Substitutions in a nanobody against Collinsella HPr

The target is the phosphocarrier protein HPr from Collinsella: MYSKTTTIVNASGLHARPAAVFAKQAGAYESKVTIRNITKASSALDATSMLSIMMLAAKQGDEVEIAAEGADEEKAVDELVQLLEDGCGE

The starting nanobody, numbered sequentially along its chain, is: QVQLQESGGGLVQAGGSLRLSCAASGSISDGYEIGWYRQAPGKQRELVAHSFGRGRTGYADSVKGRFTISRDNAKNTVYLQMNSLKPEDTAVYYCNAIKIDDDGDYDEYWGQGTQVTVSS

The predicted pose of the binder on its target:
Amino acid sequence: MYSKTTTIVNASGLHARPAAVFAKQAGAYESKVTIRNITKASSALDATSMLSIMMLAAKQGDEVEIAAEGADEEKAVDELVQLLEDGCGE
Amino acid sequence: QVQLQESGGGLVQAGGSLRLSCAASGSISDGYEIGWYRQAPGKQRELVAHSFGRGRTGYADSVKGRFTISRDNAKNTVYLQMNSLKPEDTAVYYCNAIKIDDDGDYDEYWGQGTQVTVSS
Repeated sequence: MYSKTTTIVNASGLHARPAAVFAKQAGAYESKVTIRNITKASSALDATSMLSIMMLAAKQGDEVEIAAEGADEEKAVDELVQLLEDGCGE
Repeated sequence: QVQLQESGGGLVQAGGSLRLSCAASGSISDGYEIGWYRQAPGKQRELVAHSFGRGRTGYADSVKGRFTISRDNAKNTVYLQMNSLKPEDTAVYYCNAIKIDDDGDYDEYWGQGTQVTVSS
């Protein structure tokens, strides 16, 4: 298990488009990846589900935790945190 | 392309149950996430239940334990079982299907909605 936290930078939060970009990339790893909204005290949700990500209701400034378990867990977490910090292409 | 049609809405007394159906044209067996949204008068549309992958589901806190989403891939149909209904569940309910494509874009389809009215 490997995890990191980061802050949501998107002005409209993790809405449909950034959620789709994030979910697509999260699905490319061998590891099982989850995301949770620390600020809103959510449970960890499957990071490969676009609708699960949107249900986090993560807004700009919220802190989220990315966690992964598997052979590529460190690569998955580090790259997904970078993706979030880059605004998921926004 | 996917076309979605909801059915099963109607008037029910508080404490009652309804089962909504969403019939899809085209296959939704793999790759699609299916959501049920609702929109009450004067409120924003809200995701209340969704299904993804094989057997994975999620629910909004306001309906957890009362609503159950299920999928029948053979009939290309998604269901929302709504139990212990309350007046605040009154809304138009919409079925939604989303598939993420290879480039990180997504295809999204909506039904026309079905009215659910819960009387006190």

Every structure and effect described here is predicted, and none comes from measurement.

The Glu33Gln, Gly104Met variant is predicted to be far less able to bind the target. In the starting nanobody, Glu33 of CDR1 lies against target Ser49, Met50 and Leu51, hydrogen-bonding to Ser49 and to the backbone of the other two. Gly104 of CDR3 only grazes the target. The variant cannot be placed reliably. Glutamine lacks the charge that suits backbone NH groups, but the added bulk at 104 could also be responsible.

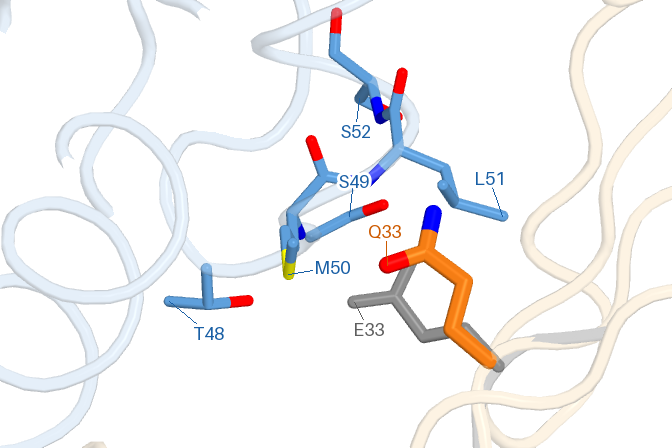
Glu33Gln overlaid on the parent's pose near target Ser49, Met50 and Leu51, with the old side chain gray, the new one orange and the target blue. Here and below, any dashes link polar atoms that lie close in one sampled model; the text goes by what most predictions agree on, which may be fewer bonds.

Relative to the parent sequence, still the starting nanobody, Glu33Met with Ile34Gly probably binds much worse. No dependable complex emerges. Methionine cannot reproduce glutamate's hydrogen bonds, and although Ile34 only brushes target Leu51, glycine there may loosen the nanobody's fold.

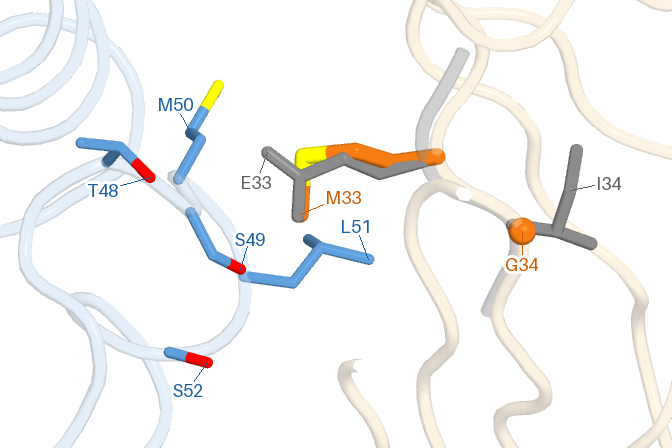
Glu33Met and Ile34Gly overlaid on the parent's pose near target Ser49, Met50 and Leu51.

Together, Glu33Asp, Phe52Tyr and Asp101Ser push predicted binding sharply downward. Phe52 of CDR2 rests on target Asp46 and Ser49, while Asp101 of CDR3 skims target Lys24. The variant's placement is uncertain. Aspartate keeps the charge at 33 but is a carbon shorter, so reach may matter too.

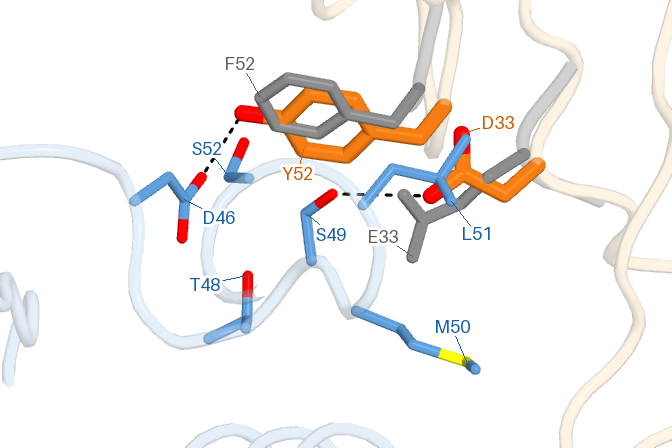
Glu33Asp and Phe52Tyr beside target Asp46, Ser49, Met50 and Leu51.

Once Glu33Trp, Tyr59Arg, Ile98Met and Tyr106Gly are introduced, the nanobody is expected to become a far weaker binder. There is no credible pose. Besides losing Glu33, the variant alters two CDR3 contacts: Ile98 against target Met50 and Leu51, and Tyr106 against Ala16, Ala20 and Met50. Tyr59 of CDR2 is marginal, near target Met55. Every variant lacking Glu33 fares badly, though none isolates it.

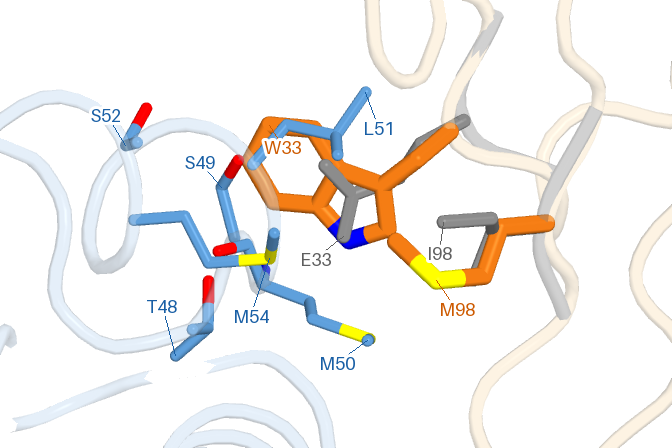
Glu33Trp and Ile98Met overlaid on the parent's pose near target Ser49, Met50, Leu51 and Met54.

Between the parent sequence and the Arg56Leu, Asp101Gly, Asp102Ile, Gly104Leu variant, the better predicted binder is the parent. Leu104 gains packing on target Val21 and Lys24, and the backbone at 101 and 102 hydrogen-bonds to Lys24. However, Leu56 in CDR2 touches target Asp46 without arginine's salt bridge, Phe52 leaves Asp46, and the nanobody's Asp105 loses its salt bridge to target Arg17. The gains apparently fail to cover these losses.

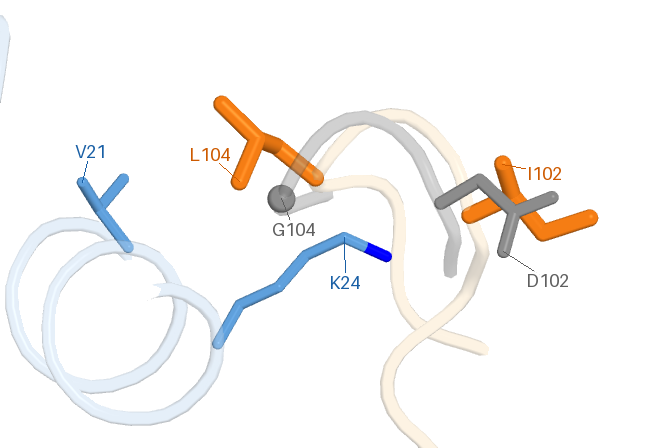
Gly104Leu and Asp102Ile beside target Val21 and Lys24.

The His50Tyr, Ile100Ala variant is predicted to be better able to bind the target. Tyr50 in CDR2 keeps histidine's packing on target Leu51, Ser52 and Met55 and adds a hydrogen bond to Ser52, suiting a greasy patch with a polar spot. Ala100 in CDR3 gives up target Lys24 but retains Ala20 and Met50. Tyr106 now also reaches target Arg17, while Phe52 slips off Asp46. The smaller residue at 100 may let the loop settle, though either substitution could supply the gain. This variant becomes the parent sequence.

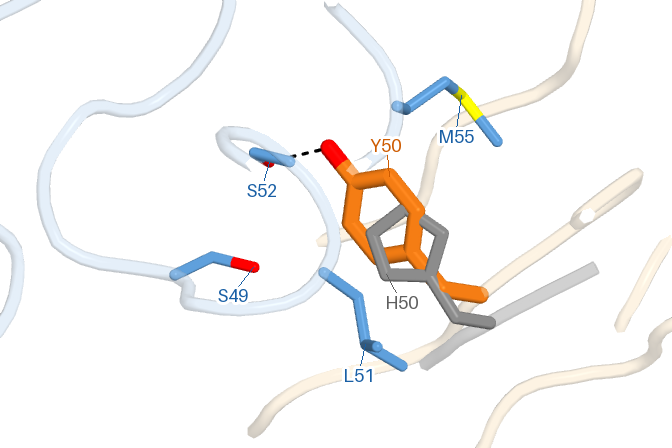
His50Tyr beside target Ser49, Leu51, Ser52 and Met55.

Compared with this parent, Tyr59Phe with Gly104Pro probably binds about the same. Either ring at 59 just brushes target Met55, and proline, like glycine, only grazes Arg17 and Val21. These peripheral positions seem to tolerate the changes, and the parent sequence stays.

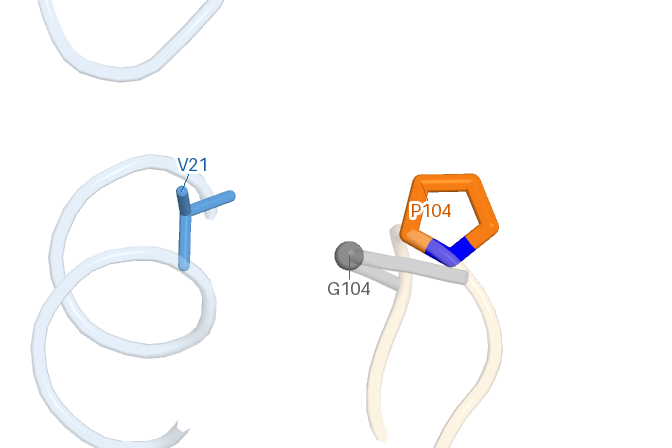
Gly104Pro beside target Val21.

In combination, Tyr50Arg, Phe52Leu and Ile98Asn send predicted binding steeply downward. The variant finds no trustworthy placement. Leu52 removes a ring from target Ser49, but the likelier trouble is that a charge and an amide replace the groups covering hydrophobic target Met50, Leu51 and Met55.

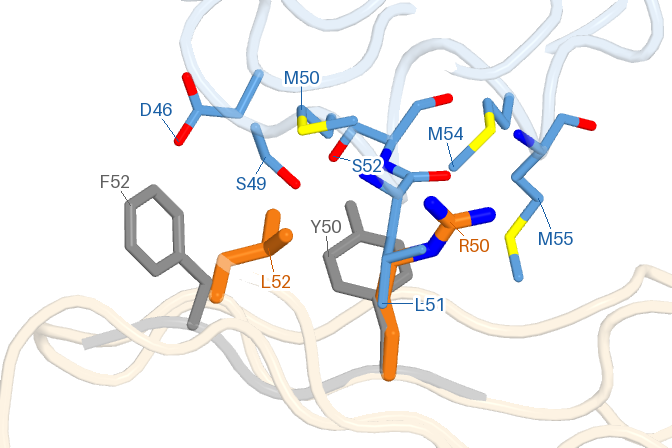
Tyr50Arg and Phe52Leu overlaid on the parent's pose near target Ser49, Leu51, Ser52 and Met55.

With Tyr50Glu and Ile98Arg in place, the nanobody is expected to be a much weaker binder. Again the complex is unresolved. Both original side chains rest on target Leu51, and burying charges there would cost them their water with little in return. Neither sign of charge at 50 appears in a favorable variant, although 98 changes each time.

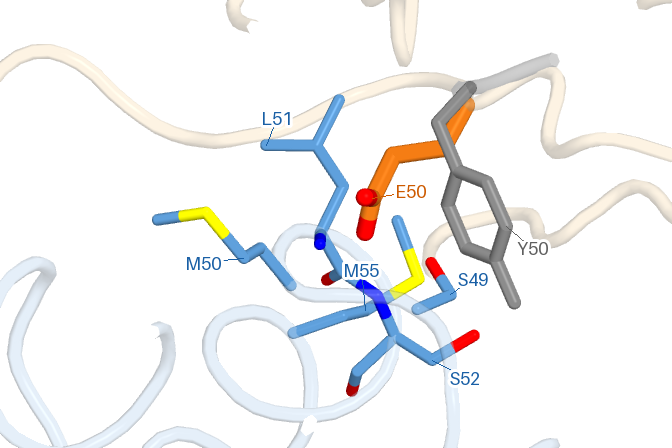
Tyr50Glu overlaid on the parent's pose near target Leu51, Ser52 and Met55.

Of the parent sequence and the Tyr50Trp, Phe52Tyr variant, neither is predicted to be clearly the better binder. Trp50 loses the hydrogen bond to target Ser52 but keeps the packing and extends it to Ser49, which may compensate. Tyr52 sits on Ser49 as phenylalanine does, so it is unlikely to explain the earlier loss alongside Glu33Asp. The parent is retained.

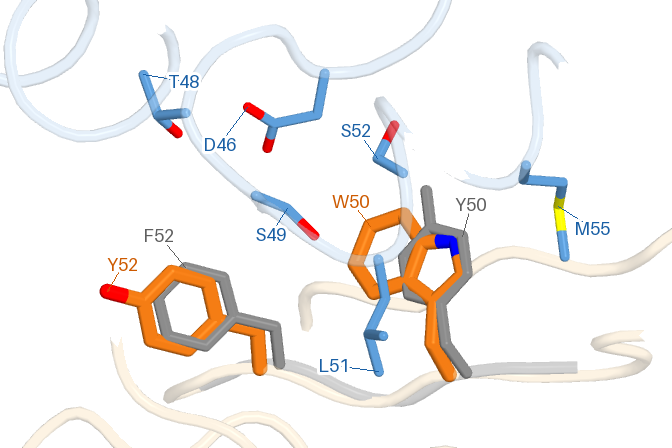
Tyr50Trp and Phe52Tyr beside target Ser49, Leu51, Ser52 and Met55.

The Phe52Thr, Arg56Phe, Lys99Arg, Gly104Pro variant is expected to be better able to bind the target. The contacts do not explain why. Thr52 only skims target Ser49, Phe56 gives up the salt bridge to Asp46, Arg99 in CDR3 remains marginal at Met50, and Pro104 makes no lasting contact. Proline might stiffen the loop, but it brought no gain alongside Tyr59Phe. All four substitutions enter the parent sequence.

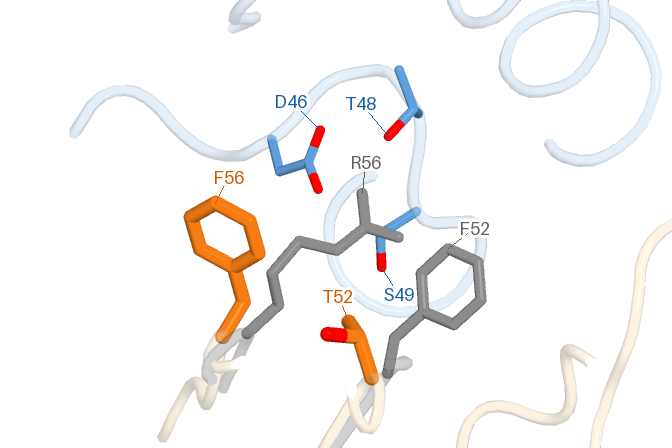
Phe52Thr and Arg56Phe beside target Asp46, Thr48 and Ser49.

Against that parent, the Ile98Leu, Arg99Thr, Tyr106Phe variant probably binds far worse. Leu98 still meets target Met50 and Leu51, and Thr99 loses only a faint contact. Phe106 keeps target Ala16, Ala20 and Met50 but loses Arg17, while Ala100 leaves Ala20 and Phe56 settles on Asp46. The missing tyrosine hydroxyl or the altered branching at 98 may disturb how CDR3 sits.

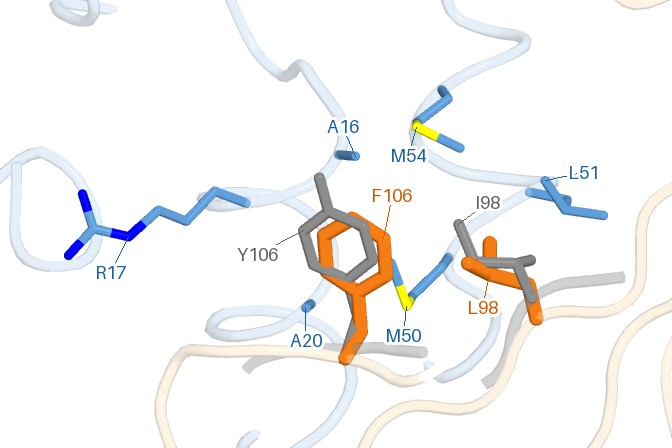
Tyr106Phe and Ile98Leu beside target Ala16, Arg17, Ala20, Met50 and Leu51.

Taken together, Ile98Phe, Ala100Asp and Asp102Gln drive predicted binding far downward. No convincing pose remains. Asp102 only brushes target Lys24, so suspicion falls on the other two: phenylalanine may crowd target Met50 and Leu51, and aspartate brings charge to nonpolar Ala20 and Met50.

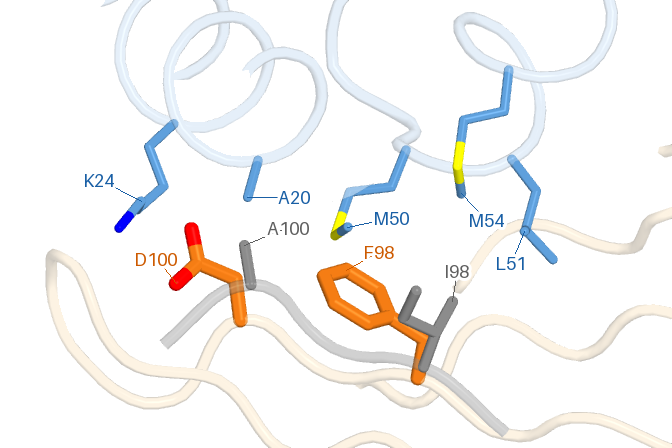
Ile98Phe and Ala100Asp overlaid on the parent's pose near target Ala20, Lys24, Met50 and Leu51.

Once Asp103Ser, Asp105Glu and Asp107Ser are introduced in CDR3, the nanobody is predicted to become a tighter binder. Glu105 loses aspartate's packing and salt bridge with target Arg17 and merely grazes Ala20. Ser103 gains a faint contact with Val21, and 107 stays clear of the target. The contacts offer no explanation, though shedding negative charge may reduce repulsion within the loop or from the acidic target. This variant is the new parent sequence.

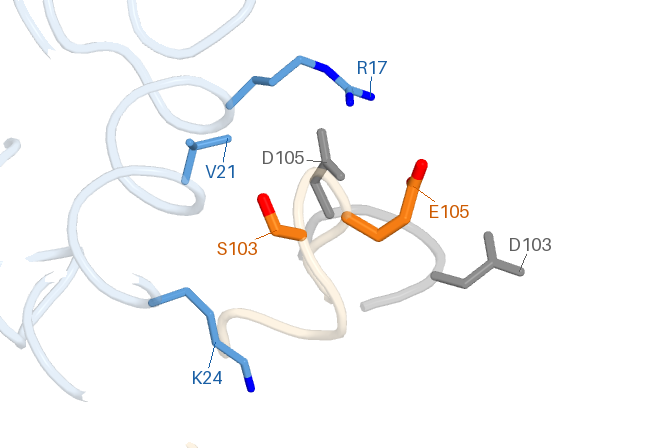
Asp105Glu and Asp103Ser beside target Arg17, Val21 and Lys24.

Between the parent sequence and the Tyr59Arg, Tyr106Arg variant, the parent is by far the better predicted binder. The variant has no reliable placement. Tyr59 hardly meets the target, whereas Tyr106 spans Ala16, Arg17, Ala20 and Met50. Arginine at 106 plausibly sacrifices that aromatic packing and repels Arg17.

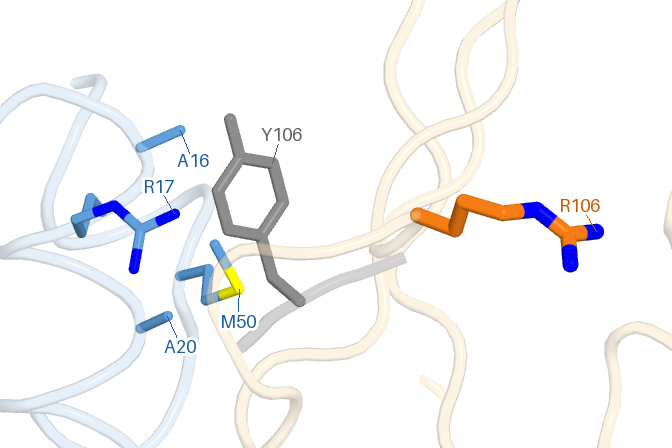
Tyr106Arg overlaid on the parent's pose near target Ala16, Arg17, Ala20 and Met50.

The Pro104Gly, Tyr106Phe variant is predicted to be much less able to bind the target. Gly104 stays peripheral, and Phe106 again loses target Arg17 while keeping its other partners. Both variants carrying Tyr106Phe fall sharply, which points to the hydroxyl, although a more flexible loop may contribute here.

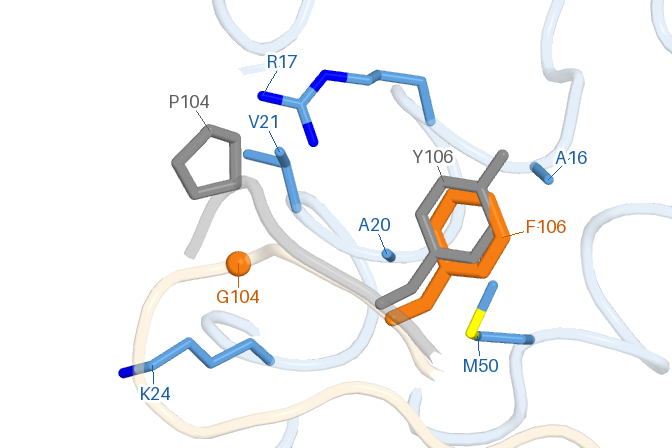
Tyr106Phe and Pro104Gly beside target Ala16, Arg17, Ala20, Val21 and Met50.

Relative to the parent sequence, the Gly35Thr, Asp101Phe, Pro104Arg, Tyr106Leu variant probably binds far worse. Its position on the target is unclear. Gly35 of CDR1, Asp101 and Pro104 make only glancing contacts, near target Leu51, Lys24 and Arg17 respectively, but larger replacements could clash. Leucine at 106 lacks both ring and hydroxyl, suggesting again that hydrophobicity alone is insufficient there.

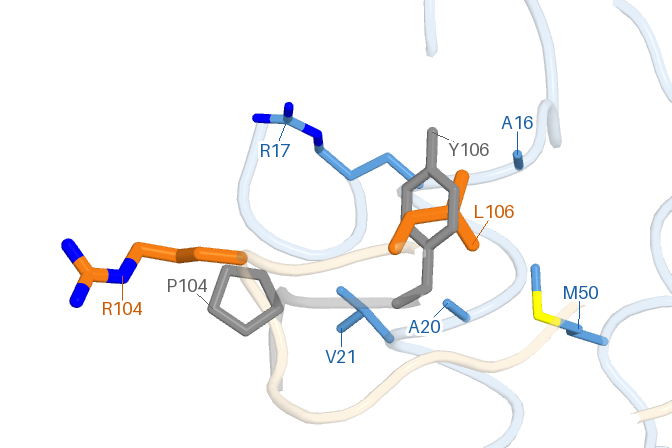
Tyr106Leu and Pro104Arg overlaid on the parent's pose near target Ala16, Arg17, Ala20, Val21 and Met50.

Jointly, Arg54Gln, Tyr59Pro, Asn96Thr and Ser103Leu push predicted binding downward. Leu103 packs against target Ala20, Ala23, Lys24 and Met50 and makes a backbone hydrogen bond to Lys24, but it seems to displace Ala100 from Ala20 and Met50. Pro104 gains packing on target Val21, and the nanobody's Ala60 on Met55. Pro59 stays marginal, and Thr96 loses a faint touch on target Leu51. In CDR2, Gln54 abandons arginine's salt bridge to target Asp46 and hydrogen bond to Thr48. These losses may outweigh the new packing, and the parent stays.

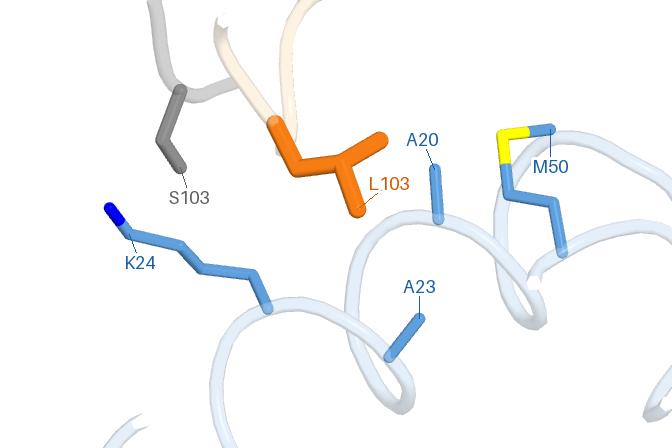
Ser103Leu beside target Ala20, Ala23, Lys24 and Met50, with the parent overlaid on the variant's pose.

The best design carries His50Tyr, Phe52Thr, Arg56Phe, Lys99Arg, Ile100Ala, Asp103Ser, Gly104Pro, Asp105Glu and Asp107Ser. It has a confidently modelled interface and is predicted to bind far better than the starting nanobody: QVQLQESGGGLVQAGGSLRLSCAASGSISDGYEIGWYRQAPGKQRELVAYSTGRGFTGYADSVKGRFTISRDNAKNTVYLQMNSLKPEDTAVYYCNAIRADDSPEYSEYWGQGTQVTVSS

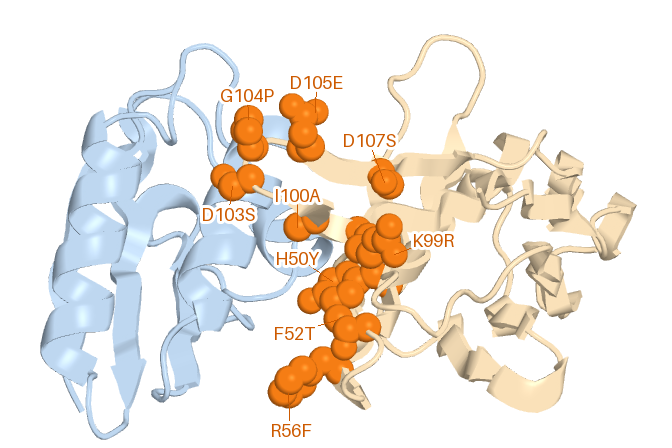
The final complex, with the target pale blue, the nanobody pale orange and the side chains that differ from the start as orange spheres.

The predictions favor a binder that covers the target's hydrophobic helical surface at Met50, Leu51 and Met55 and meets the polar groups around it. On the nanobody, that means glutamate at 33 for target Ser49 and the neighboring backbone, framework Leu47 against Leu51 and Met55, and a large aromatic at 50, either tyrosine or tryptophan. In CDR3 they favor isoleucine at 98, a small nonpolar residue at 100, and tyrosine at 106 across target Ala16, Arg17, Ala20 and Met50. Arg54 supplies a charged partner for target Asp46, while the salt bridges from 56 and 105 appear dispensable.

Since substitutions always come in groups, these preferences are inferences. The predictions argue against replacing Glu33, Ile98 or Tyr106, even conservatively, against putting charge at 50, 98 or 100, and against buying extra packing near target Lys24 at the expense of established contacts.